# A minibinder against mannosyl-3-phosphoglycerate phosphatase

The target was mannosyl-3-phosphoglycerate phosphatase from Microbulbifer: MTKNNLFEGPWLITSDLDGTLLDHHDYSHAPVDRLLLQLEQRQVPVILNSSKTFAEMLELRRQLHNEHPFIVENGSAIFIPANYFPARPETARKRNNFWLIETGLPREQLRAFLRADATEYGAPYLSFSAATCEEIVAATGLTEQQALAAQNRDYSEPLLWLGTREEKRSFTTRAAAAGLSTLQGGRFLHLLGPTDKGAATLALLDCYRKYRHTDYRLIAAGDSPNDLDMLKLADIAVIIRAPHRPPPQLAASDKRRVIISDAIGPAGWREVVGQLFS

The starting design was a 70-residue minibinder: MTEEEKRRARRAERLRQLIFTLELAAEYYERRAEAGDDVEEVARAFRQAAREPIEDFEAEVEFDINFPPY

Backbone model:
């Protein structure tokens, strides 16, 4: 059996970054560099889909030679290179050399919630809005330039949680009651609008269908529960093993294959995706 | 560097990040206690954890800081 008999395209890949396409420790993408070039040659778009900001993604896209649309701040916005499609989507506005589809809420609405909530319940957290660059460097180990790029957010508010677990649970309940979403990152709880990586991926797939007349089948790659929203939408869900925790639970079905890597991080990404396209 | 030296360096960095967070938490609750809130025990617990972290603290908590920086 050849790979052509195992699945039919055309395929699009949406992928998380930290711990999936990038190494857990040094954030290297070296293990996947050759495979990514092969995917470009085969006209398989790899869509970066991350908690990272536009500013953070620009540098990574340059390192990866990736000129496809990308999804920032956990599904809050889709950036499409200008003229990537023959017409600008009606829901998109221009921003420099990109067409921007905003699927989340403006950061100021999140700040308004935080101010109101803090008046009644206190603020047992240090937000990226309130933090100095030095504090972000100290908390995250990012360089100063990386911290500045991470601080430059439009649709989400990372909160370094300082309070008790009970206070965190109560906060997330109040955020949900206000129509907002929370996601646990590393030590930061992320506040954002009612969007997710899956919803943004579906919106982008609709753009490909409408403006490039291509009905892509979806491969999604991720390593944590935060990726379940995009993983459960995929025709093939690729779960990359993480050190120190079990893979997120996701059942296979008639419409979804689930493949769990043996290796962690980008080596696992290369292992599974490389085999699918071998 | 050996793989063991790399792991030790990573643990040291993560511990410094944890201590920074615990110090901020201690400061938050110390300010609340000064304002009259009934959180003096919590403040002391965070301050003590920040000053006397044990090696196994990182292992027992299973910090998400091992993956994304934020």
């Amino acid at each position: 059996m050849t790979k052509n008999n195992l699945f039919e395209g055309p395929w699009l890949i949406t992928s998380d970054l930290d711990g999936t396409l990038l190494d857990h420790h040094d954030y290297s993408h070296a293990p996947v560099d050759r495979l990514l070039l092969q995917l470009e040659q085969r006209q398989v778009p790899v869509i970066l889909n991350s908690s990272k900001t536009f500013a953070e993604m620009l540098e990574l896209r340059r390192q990866l030679h990736n000129e496809h649309p990308f999804i920032v701040e956990n599904g809050s916005a889709i950036f499409i290179p200008a003229n990537y499609f023959p017409a600008r989507p009606e829901t998109a506005r221009k921003r420099n050399n990109f067409w921007l589809i905003e699927t989340g809420l403006p950061r100021e609405q999140l700040r308004a919630f935080l101010r109101a909530d803090a008046t009644e319940y206190g603020a047992p957290y240090l937000s990226f809005s309130a933090a100095t660059c030095e504090e972000i460097v100290a908390a995250t180990g990012l360089t100063e330039q990386q911290a500045l790029a991470a601080q430059n957010r439009d649709y989400s508010e990372p909160l370094l949680w300082l309070g008790t677990r009970e206070e965190k649970r109560s906060f997330t309940t109040r955020a949900a009651a206000a129509g907002l979403s929370t996601l646990q990152g590393g030590r930061f709880l992320h506040l954002l609008g009612p969007t997710d990586k899956g919803a943004a991926t579906l919106a982008l797939l609709d753009c490909y269908r409408k403006y490039r007349h291509t009905d892509y089948r979806l491969i999604a790659a991720g390593d944590s529960p935060n990726d379940l929203d995009m993983l459960k939408l995929a025709d093939i869900a690729v779960i990359i093993r993480a050190p120190h925790r079990p893979p997120p639970q996701l059942a296979a079905s008639d419409k979804r294959r689930v493949i769990i890597s043996d290796a962690i991080g980008p080596a696992g990404w290369r292992e599974v995706v490389g085999q699918l396209f071998s | 560097m050996t793989e063991e030296e790399k792991r030790r360096a990573r643990r040291a960095e993560r511990l410094r990040q944890l201590i920074f967070t615990l110090e901020l938490a201690a400061e938050y609750y110390e300010r609340r206690a000064e304002a009259g809130d009934d959180v003096e025990e919590v403040a002391r617990a965070f301050r003590q954890a920040a000053r006397e972290p044990i090696e196994d603290f990182e292992a027992e908590v299973e910090f998400d800081i091992n993956f994304p920086p934020y």

Its first helix lay along the target, presenting Q17, F20, T21, L24, A25, Y28, Y29 and R32. Beyond the second helix, a tail ending in F67, P68, P69 and Y70 reached among the target's loops and strands. All structures and outcomes here are unverified predictions from a model, not measurements.

Each design made two swaps in the template, the best design so far. Swaps were carried forward only where stated.

## 1. F63H and F67P

Binder F63 had no lasting contact, while F67 rested on target A242 and R245. The design came out about level in the prediction. H63 grazed target H244, and P67 met target G186 and R187, hydrogen-bonding to the latter through its backbone. These contacts may have offset the lost aromatic ring.

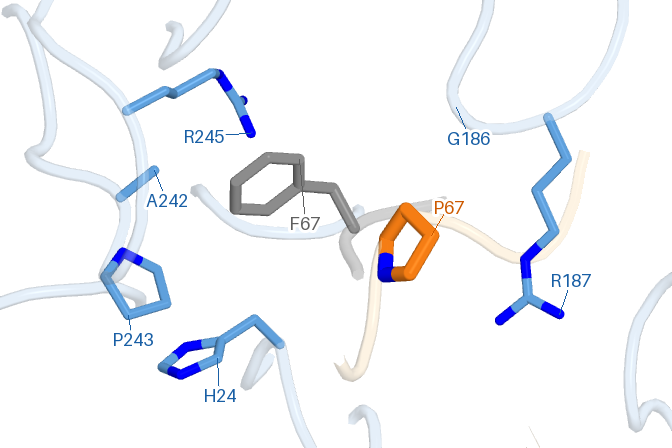
F67P near target G186, R187, A242 and R245, with the old side chain gray, the new one orange and target residues blue. Only one of the repeated predictions is pictured each time, with dashes for its possible hydrogen bonds; the text goes by what most predictions agree on, which may be fewer bonds.

## 2. F20D and L24M

In the first helix, F20 covered target E135, A138 and A139, and L24 touched target L162. The design was predicted to bind far worse, with no reliable placement. Aspartate plausibly suited neither the nonpolar alanines nor the acidic E135, although methionine's share was not separated.

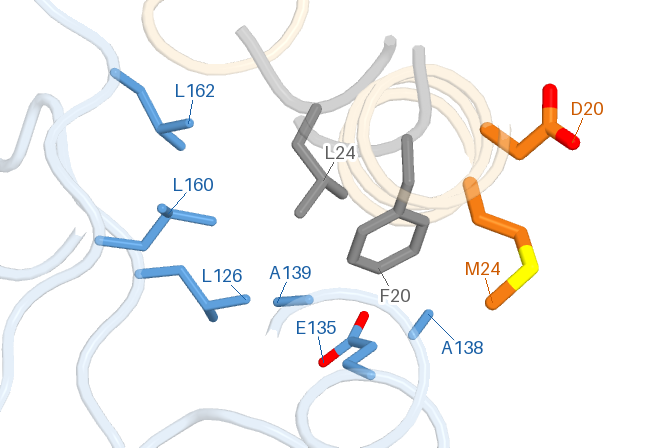
F20D and L24M with target E135, A138, A139 and L162.

## 3. I65V and F67P

Binder I65 only brushed target R187, and F67 lay against target A242 and R245. Predicted binding was essentially unchanged. V65 packed against target H244, P67 made backbone hydrogen bonds to target Y27 and R187, and binder N66 gained hydrogen bonds too. This stretch of tail apparently had several comparable arrangements.

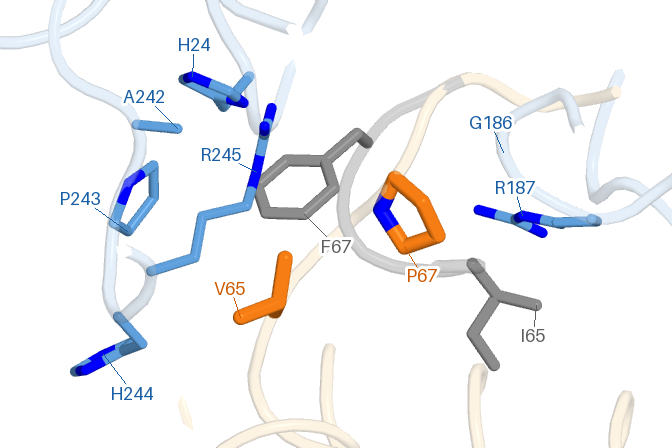
I65V and F67P with target G186, R187, H244 and R245.

## 4. F20N and F67Y

These swaps replaced the binder's rings on target E135, A138 and A139 (F20) and on A242 and R245 (F67). The design came out far behind in the prediction, and its position was uncertain. Since position 67 had tolerated proline, suspicion fell on losing F20. Asparagine is neutral, so charge alone seemed unlikely to explain both F20 results.

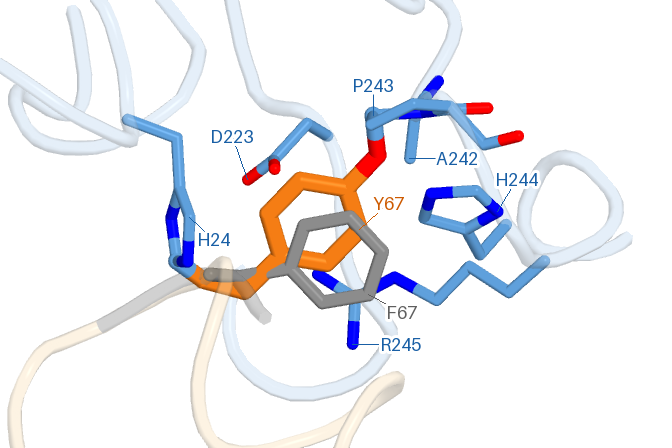
F67Y with target A242, H244 and R245.

## 5. N66Y and P69D

Binder N66 skimmed target H24, H25 and H244, while P69 nestled against target Y27, T140 and L142. This design was predicted to bind worse. The binder shifted, neither new residue held a contact, and Y70 lost touch with target F128 and R153. Replacing a rigid, nonpolar ring with a charge may have unsettled the neighboring tyrosine.

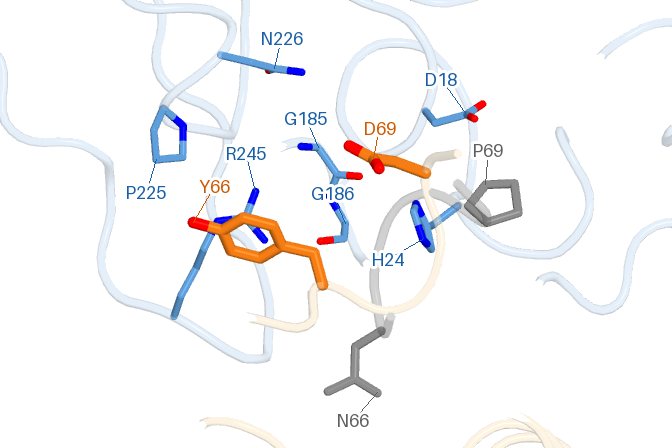
N66Y and P69D with target H24, G185, G186 and R245.

## 6. F20H and Y70T

Binder F20 sat on the patch around target A138. Y70 filled a pocket lined by target F128, L142, A150, P158, F188 and H190, and hydrogen-bonded to E56, R153 and H190. The design fell far behind in the prediction, without a dependable pose. Threonine was probably too small for the pocket, and histidine may have been too polar for the patch.

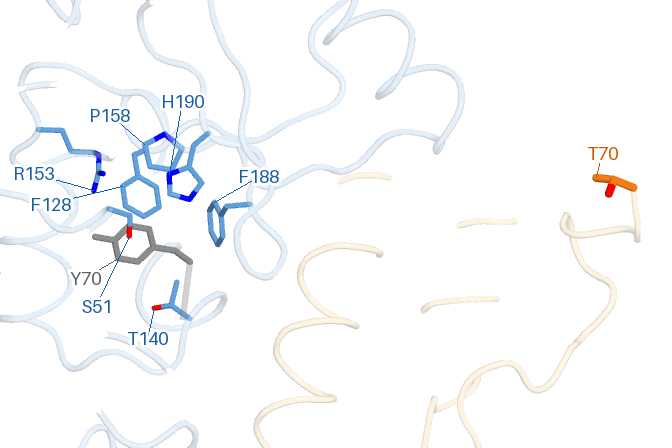
Y70T, overlaid on the template's pose, with target F128, R153, F188 and H190.

## 7. Q17N and F46S

Binder Q17 touched target A139 and hydrogen-bonded to R187, whereas F46 scarcely reached target L162. The prediction put this design about even with the template. N17 stayed on A139 and bonded to the target's A138 backbone instead, while S46 made no lasting contact. Binder R14 gained bonds to the backbone of target H24 and H25, perhaps compensating.

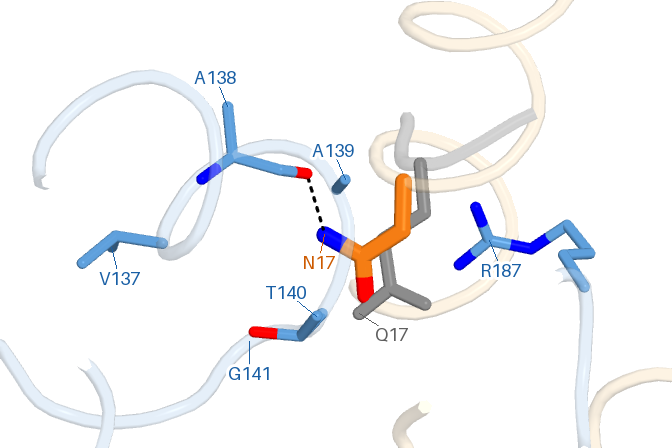
Q17N with target A138, A139 and R187.

## 8. D64K and Y70I

Binder D64 lightly touched target G186 and R245, and Y70 occupied the pocket around target F188. The design was predicted to bind far worse. The binder moved, both new side chains lacked stable contacts, and P69 left target T140 and L142. Nonpolar character alone seemed insufficient at position 70, since isoleucine lacks tyrosine's reach and hydroxyl.

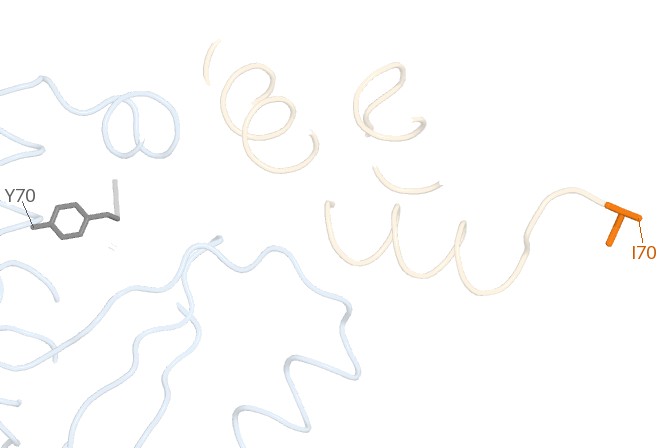
Y70I, with the old binder overlaid on the new pose and no target residue near enough to draw.

## 9. L24Q and R32I

Binder L24 leaned on target L162, and R32 formed a salt bridge with target E167. In the prediction the design came out far behind, with no trustworthy placement. One swap made a nonpolar contact polar and the other removed a charge pair, so either could have been responsible.

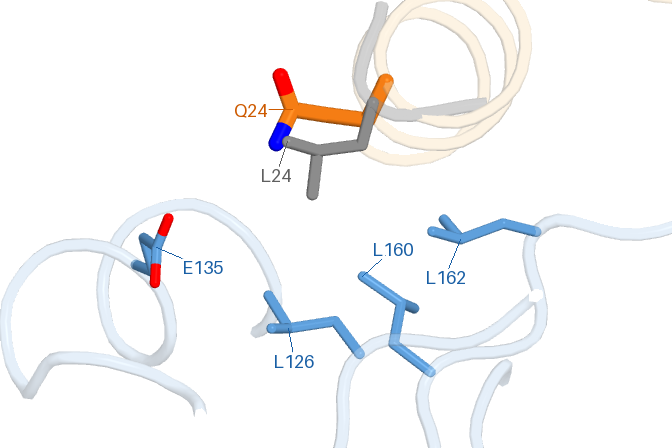
L24Q, overlaid on the template's pose, with target L126, L160 and L162.

## 10. D64P and Y70R

Binder D64 lay at the fringe of target G186 and R245, while Y70 bonded to target E56 and R153 in its pocket. Predicted binding was far worse. The pose changed, neither replacement kept a contact, and binder P69 slipped off target Y27 and T140. Arginine has length, but its charge probably suited a largely nonpolar pocket beside R153 poorly. Proline may also have constrained the tail.

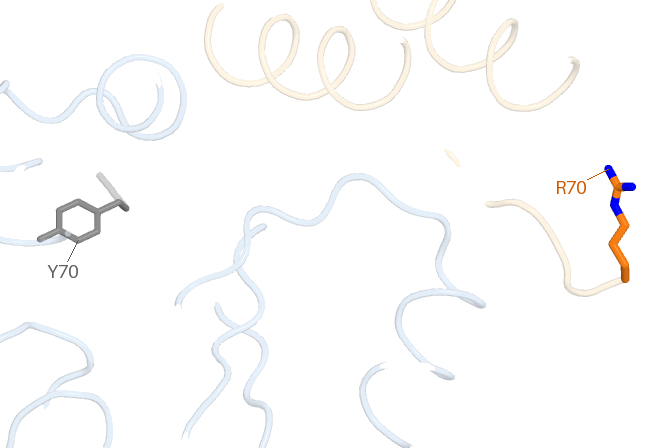
Y70R, with the old binder overlaid on the new pose and no target residue within drawing range.

## 11. Q17E and N66A

Binder Q17 contacted target A139 and R187, and N66 grazed target H24, H25 and H244. The design finished far behind in the prediction and could not be placed with confidence. The old contacts did not readily explain this, since glutamate might have paired with R187 and N66 touched little.

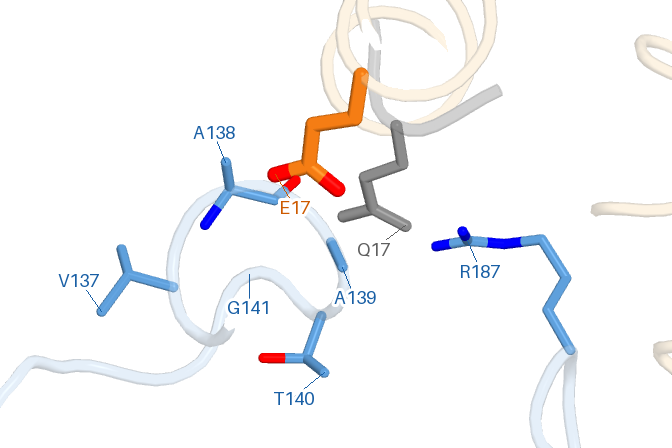
Q17E, overlaid on the template's pose, with target A139, T140 and R187.

## 12. F63H and P68L

Binder F63 had no regular partner, and P68 rested on target G186. The design was predicted to bind better and became the template, with both swaps. L68 packed against target G185, and H63 brushed target Q184, G185 and G186. Glycines leave backbone exposed, which leucine may have covered well. F63H had brought no gain alongside F67P, hinting at the leucine without isolating it.

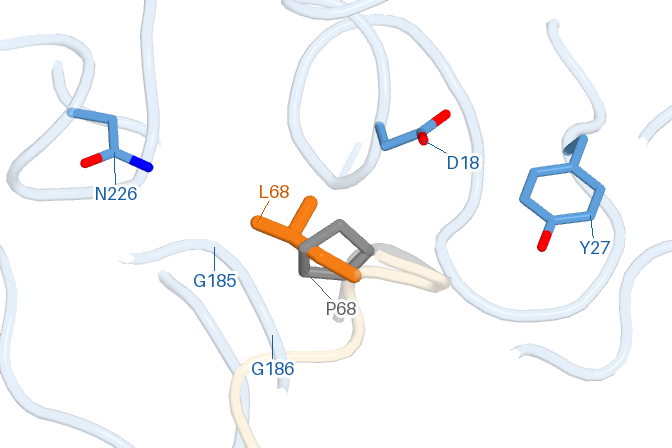
P68L with target D18, G185 and G186.

## 13. Y28F and L68E

Binder Y28 lay on target A123 and P124, and L68 on target G185. This pair came out far behind in the prediction. F28 kept the same packing, but E68 sat close to target D16, and binder Q17 lost its bond to target R187. Repulsion between the two acids was the likelier cause.

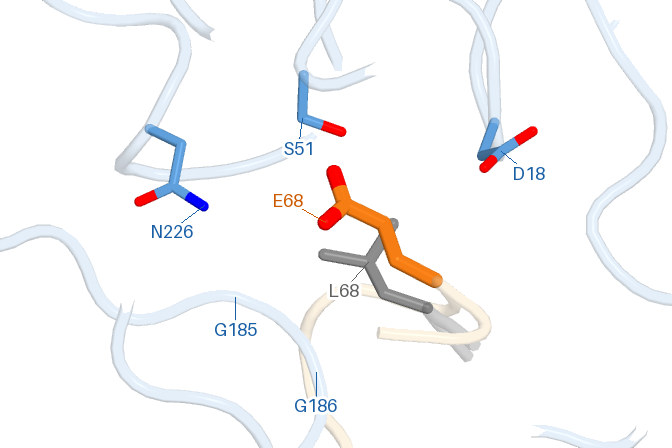
L68E with target D18, G185 and G186.

## 14. P69A and Y70T

Binder P69 touched target L142, and Y70 sat in its pocket, hydrogen-bonded to target E56, R153 and H190. The design was predicted to bind far worse. In a shifted pose, A69 made only glancing contacts, while T70 touched target Y27 and bonded to K52 and E56. These polar contacts apparently could not replace a buried aromatic ring.

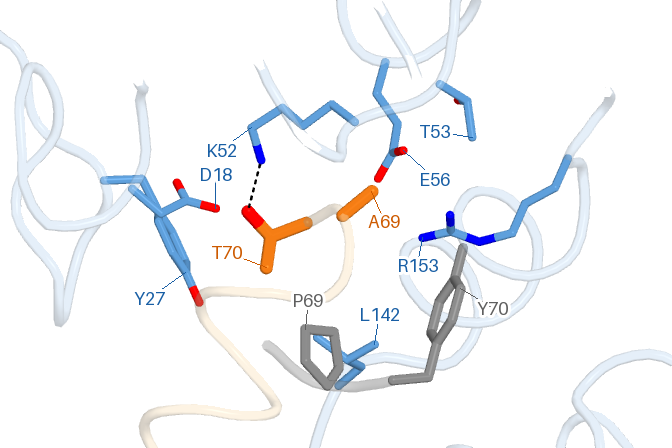
P69A and Y70T, with the old binder overlaid on the new pose, near target Y27, K52, E56 and L142.

## 15. Q17M and L24M

Binder Q17 packed against target A139 and T140 and bonded to R187, while L24 met target L162. The design came out behind in the prediction. Both methionines kept the packing, but M17 lacked the hydrogen bond. Since N17 had managed with another partner, position 17 may have needed some neutral hydrogen-bonding group. Methionine's flexibility at position 24 could also have been costly.

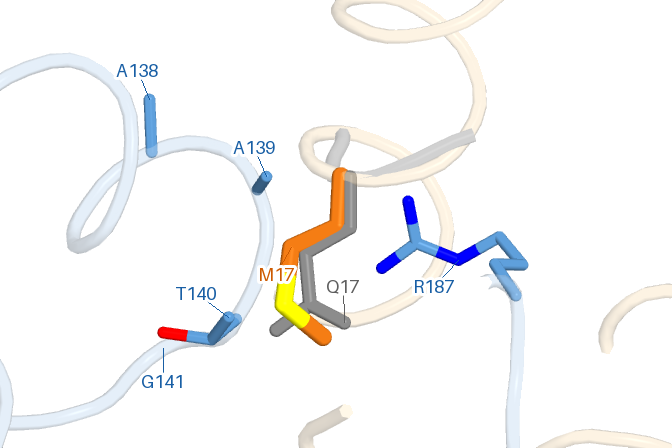
Q17M with target A139, T140 and R187.

## 16. R47E and N66T

Binder R47, in the second helix, had no lasting contact, and N66 just reached target R245. The design was predicted to bind far better, and both swaps entered the template. E47 remained out of contact, and T66 only brushed target H24, H25 and R187. Elsewhere, binder Q48 gained packing on target T164, and R14 on target R187 despite their like charges, while Y70 lost its bond to target R153. The swapped residues' contacts did not explain the gain, which may have been indirect.

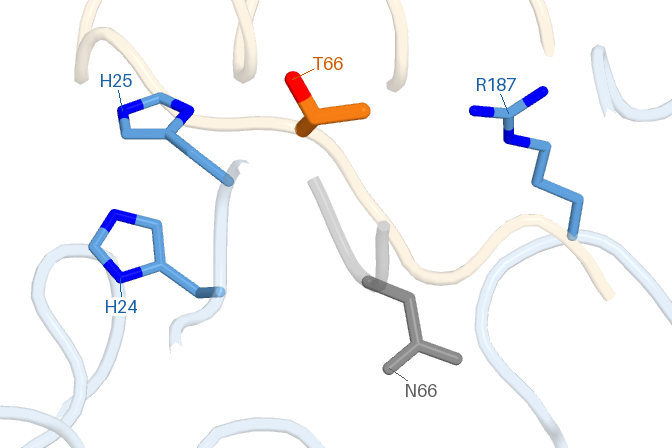
N66T, with the old binder overlaid on the new pose, near target H24, H25 and R187.

## 17. A25S and F67P

Binder A25 touched target L162. F67 now packed against target G186 and H244, with a backbone hydrogen bond to R187. The design landed far behind in the prediction. S25 kept its packing and added a bond to the L162 backbone, but P67 merely grazed target H24, and binder Q48 and A49 lost contacts. Proline, tolerated earlier, may not have suited the rearranged tail, though serine could also have displaced the second helix.

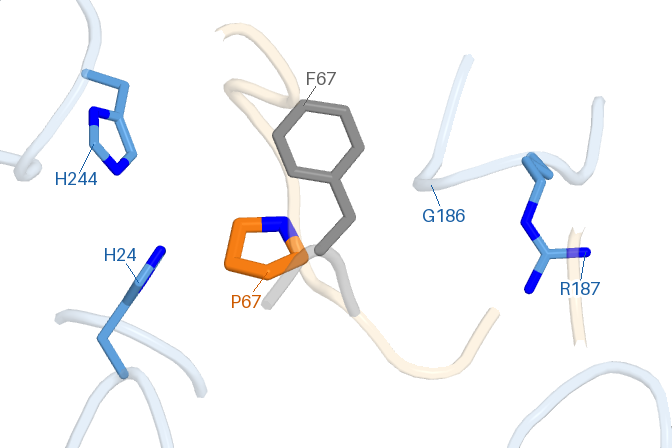
F67P with target H24, G186, R187 and H244.

## What the target wanted from a binder

Design 16 was the best overall, carrying R47E, F63H, N66T and P68L, and was predicted to bind far better than the start: MTEEEKRRARRAERLRQLIFTLELAAEYYERRAEAGDDVEEVARAFEQAAREPIEDFEAEVEHDITFLPY

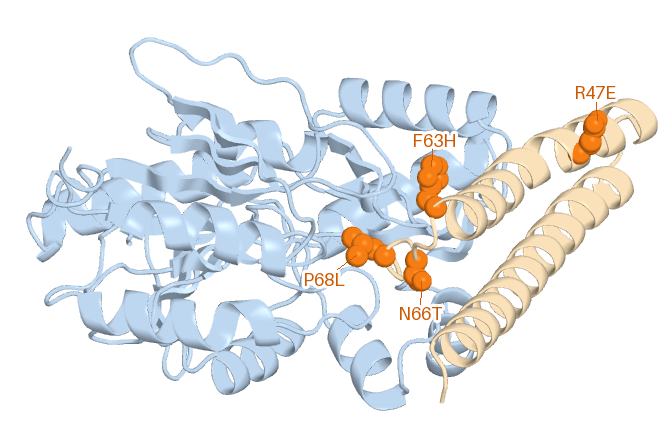
The final complex, with the target pale blue, the binder pale orange and side chains that differ from the start as orange spheres.

Because swaps came in pairs, preferences at single positions remained inferences. The predictions favored a tail ending in Y70, its ring enclosed by target F128, L142, F188 and H190 and hydrogen-bonded to E56. Before it, they favored proline at 69, nonpolar leucine at 68 and, in the final arrangement, phenylalanine at 67 and threonine at 66.

Along the first helix, they favored aromatic F20 over target A138 and A139, nonpolar L24 and A25 against target L162, a neutral amide at 17, and positive R32 opposite target E167. In the final model, the second helix added salt bridges from E52 and E55 to target K168 and R165, respectively, which no swap tested.

The predictions disfavored designs that replaced Y70, put a polar residue at 20 or 24, or introduced an acid at 17, 68 or 69.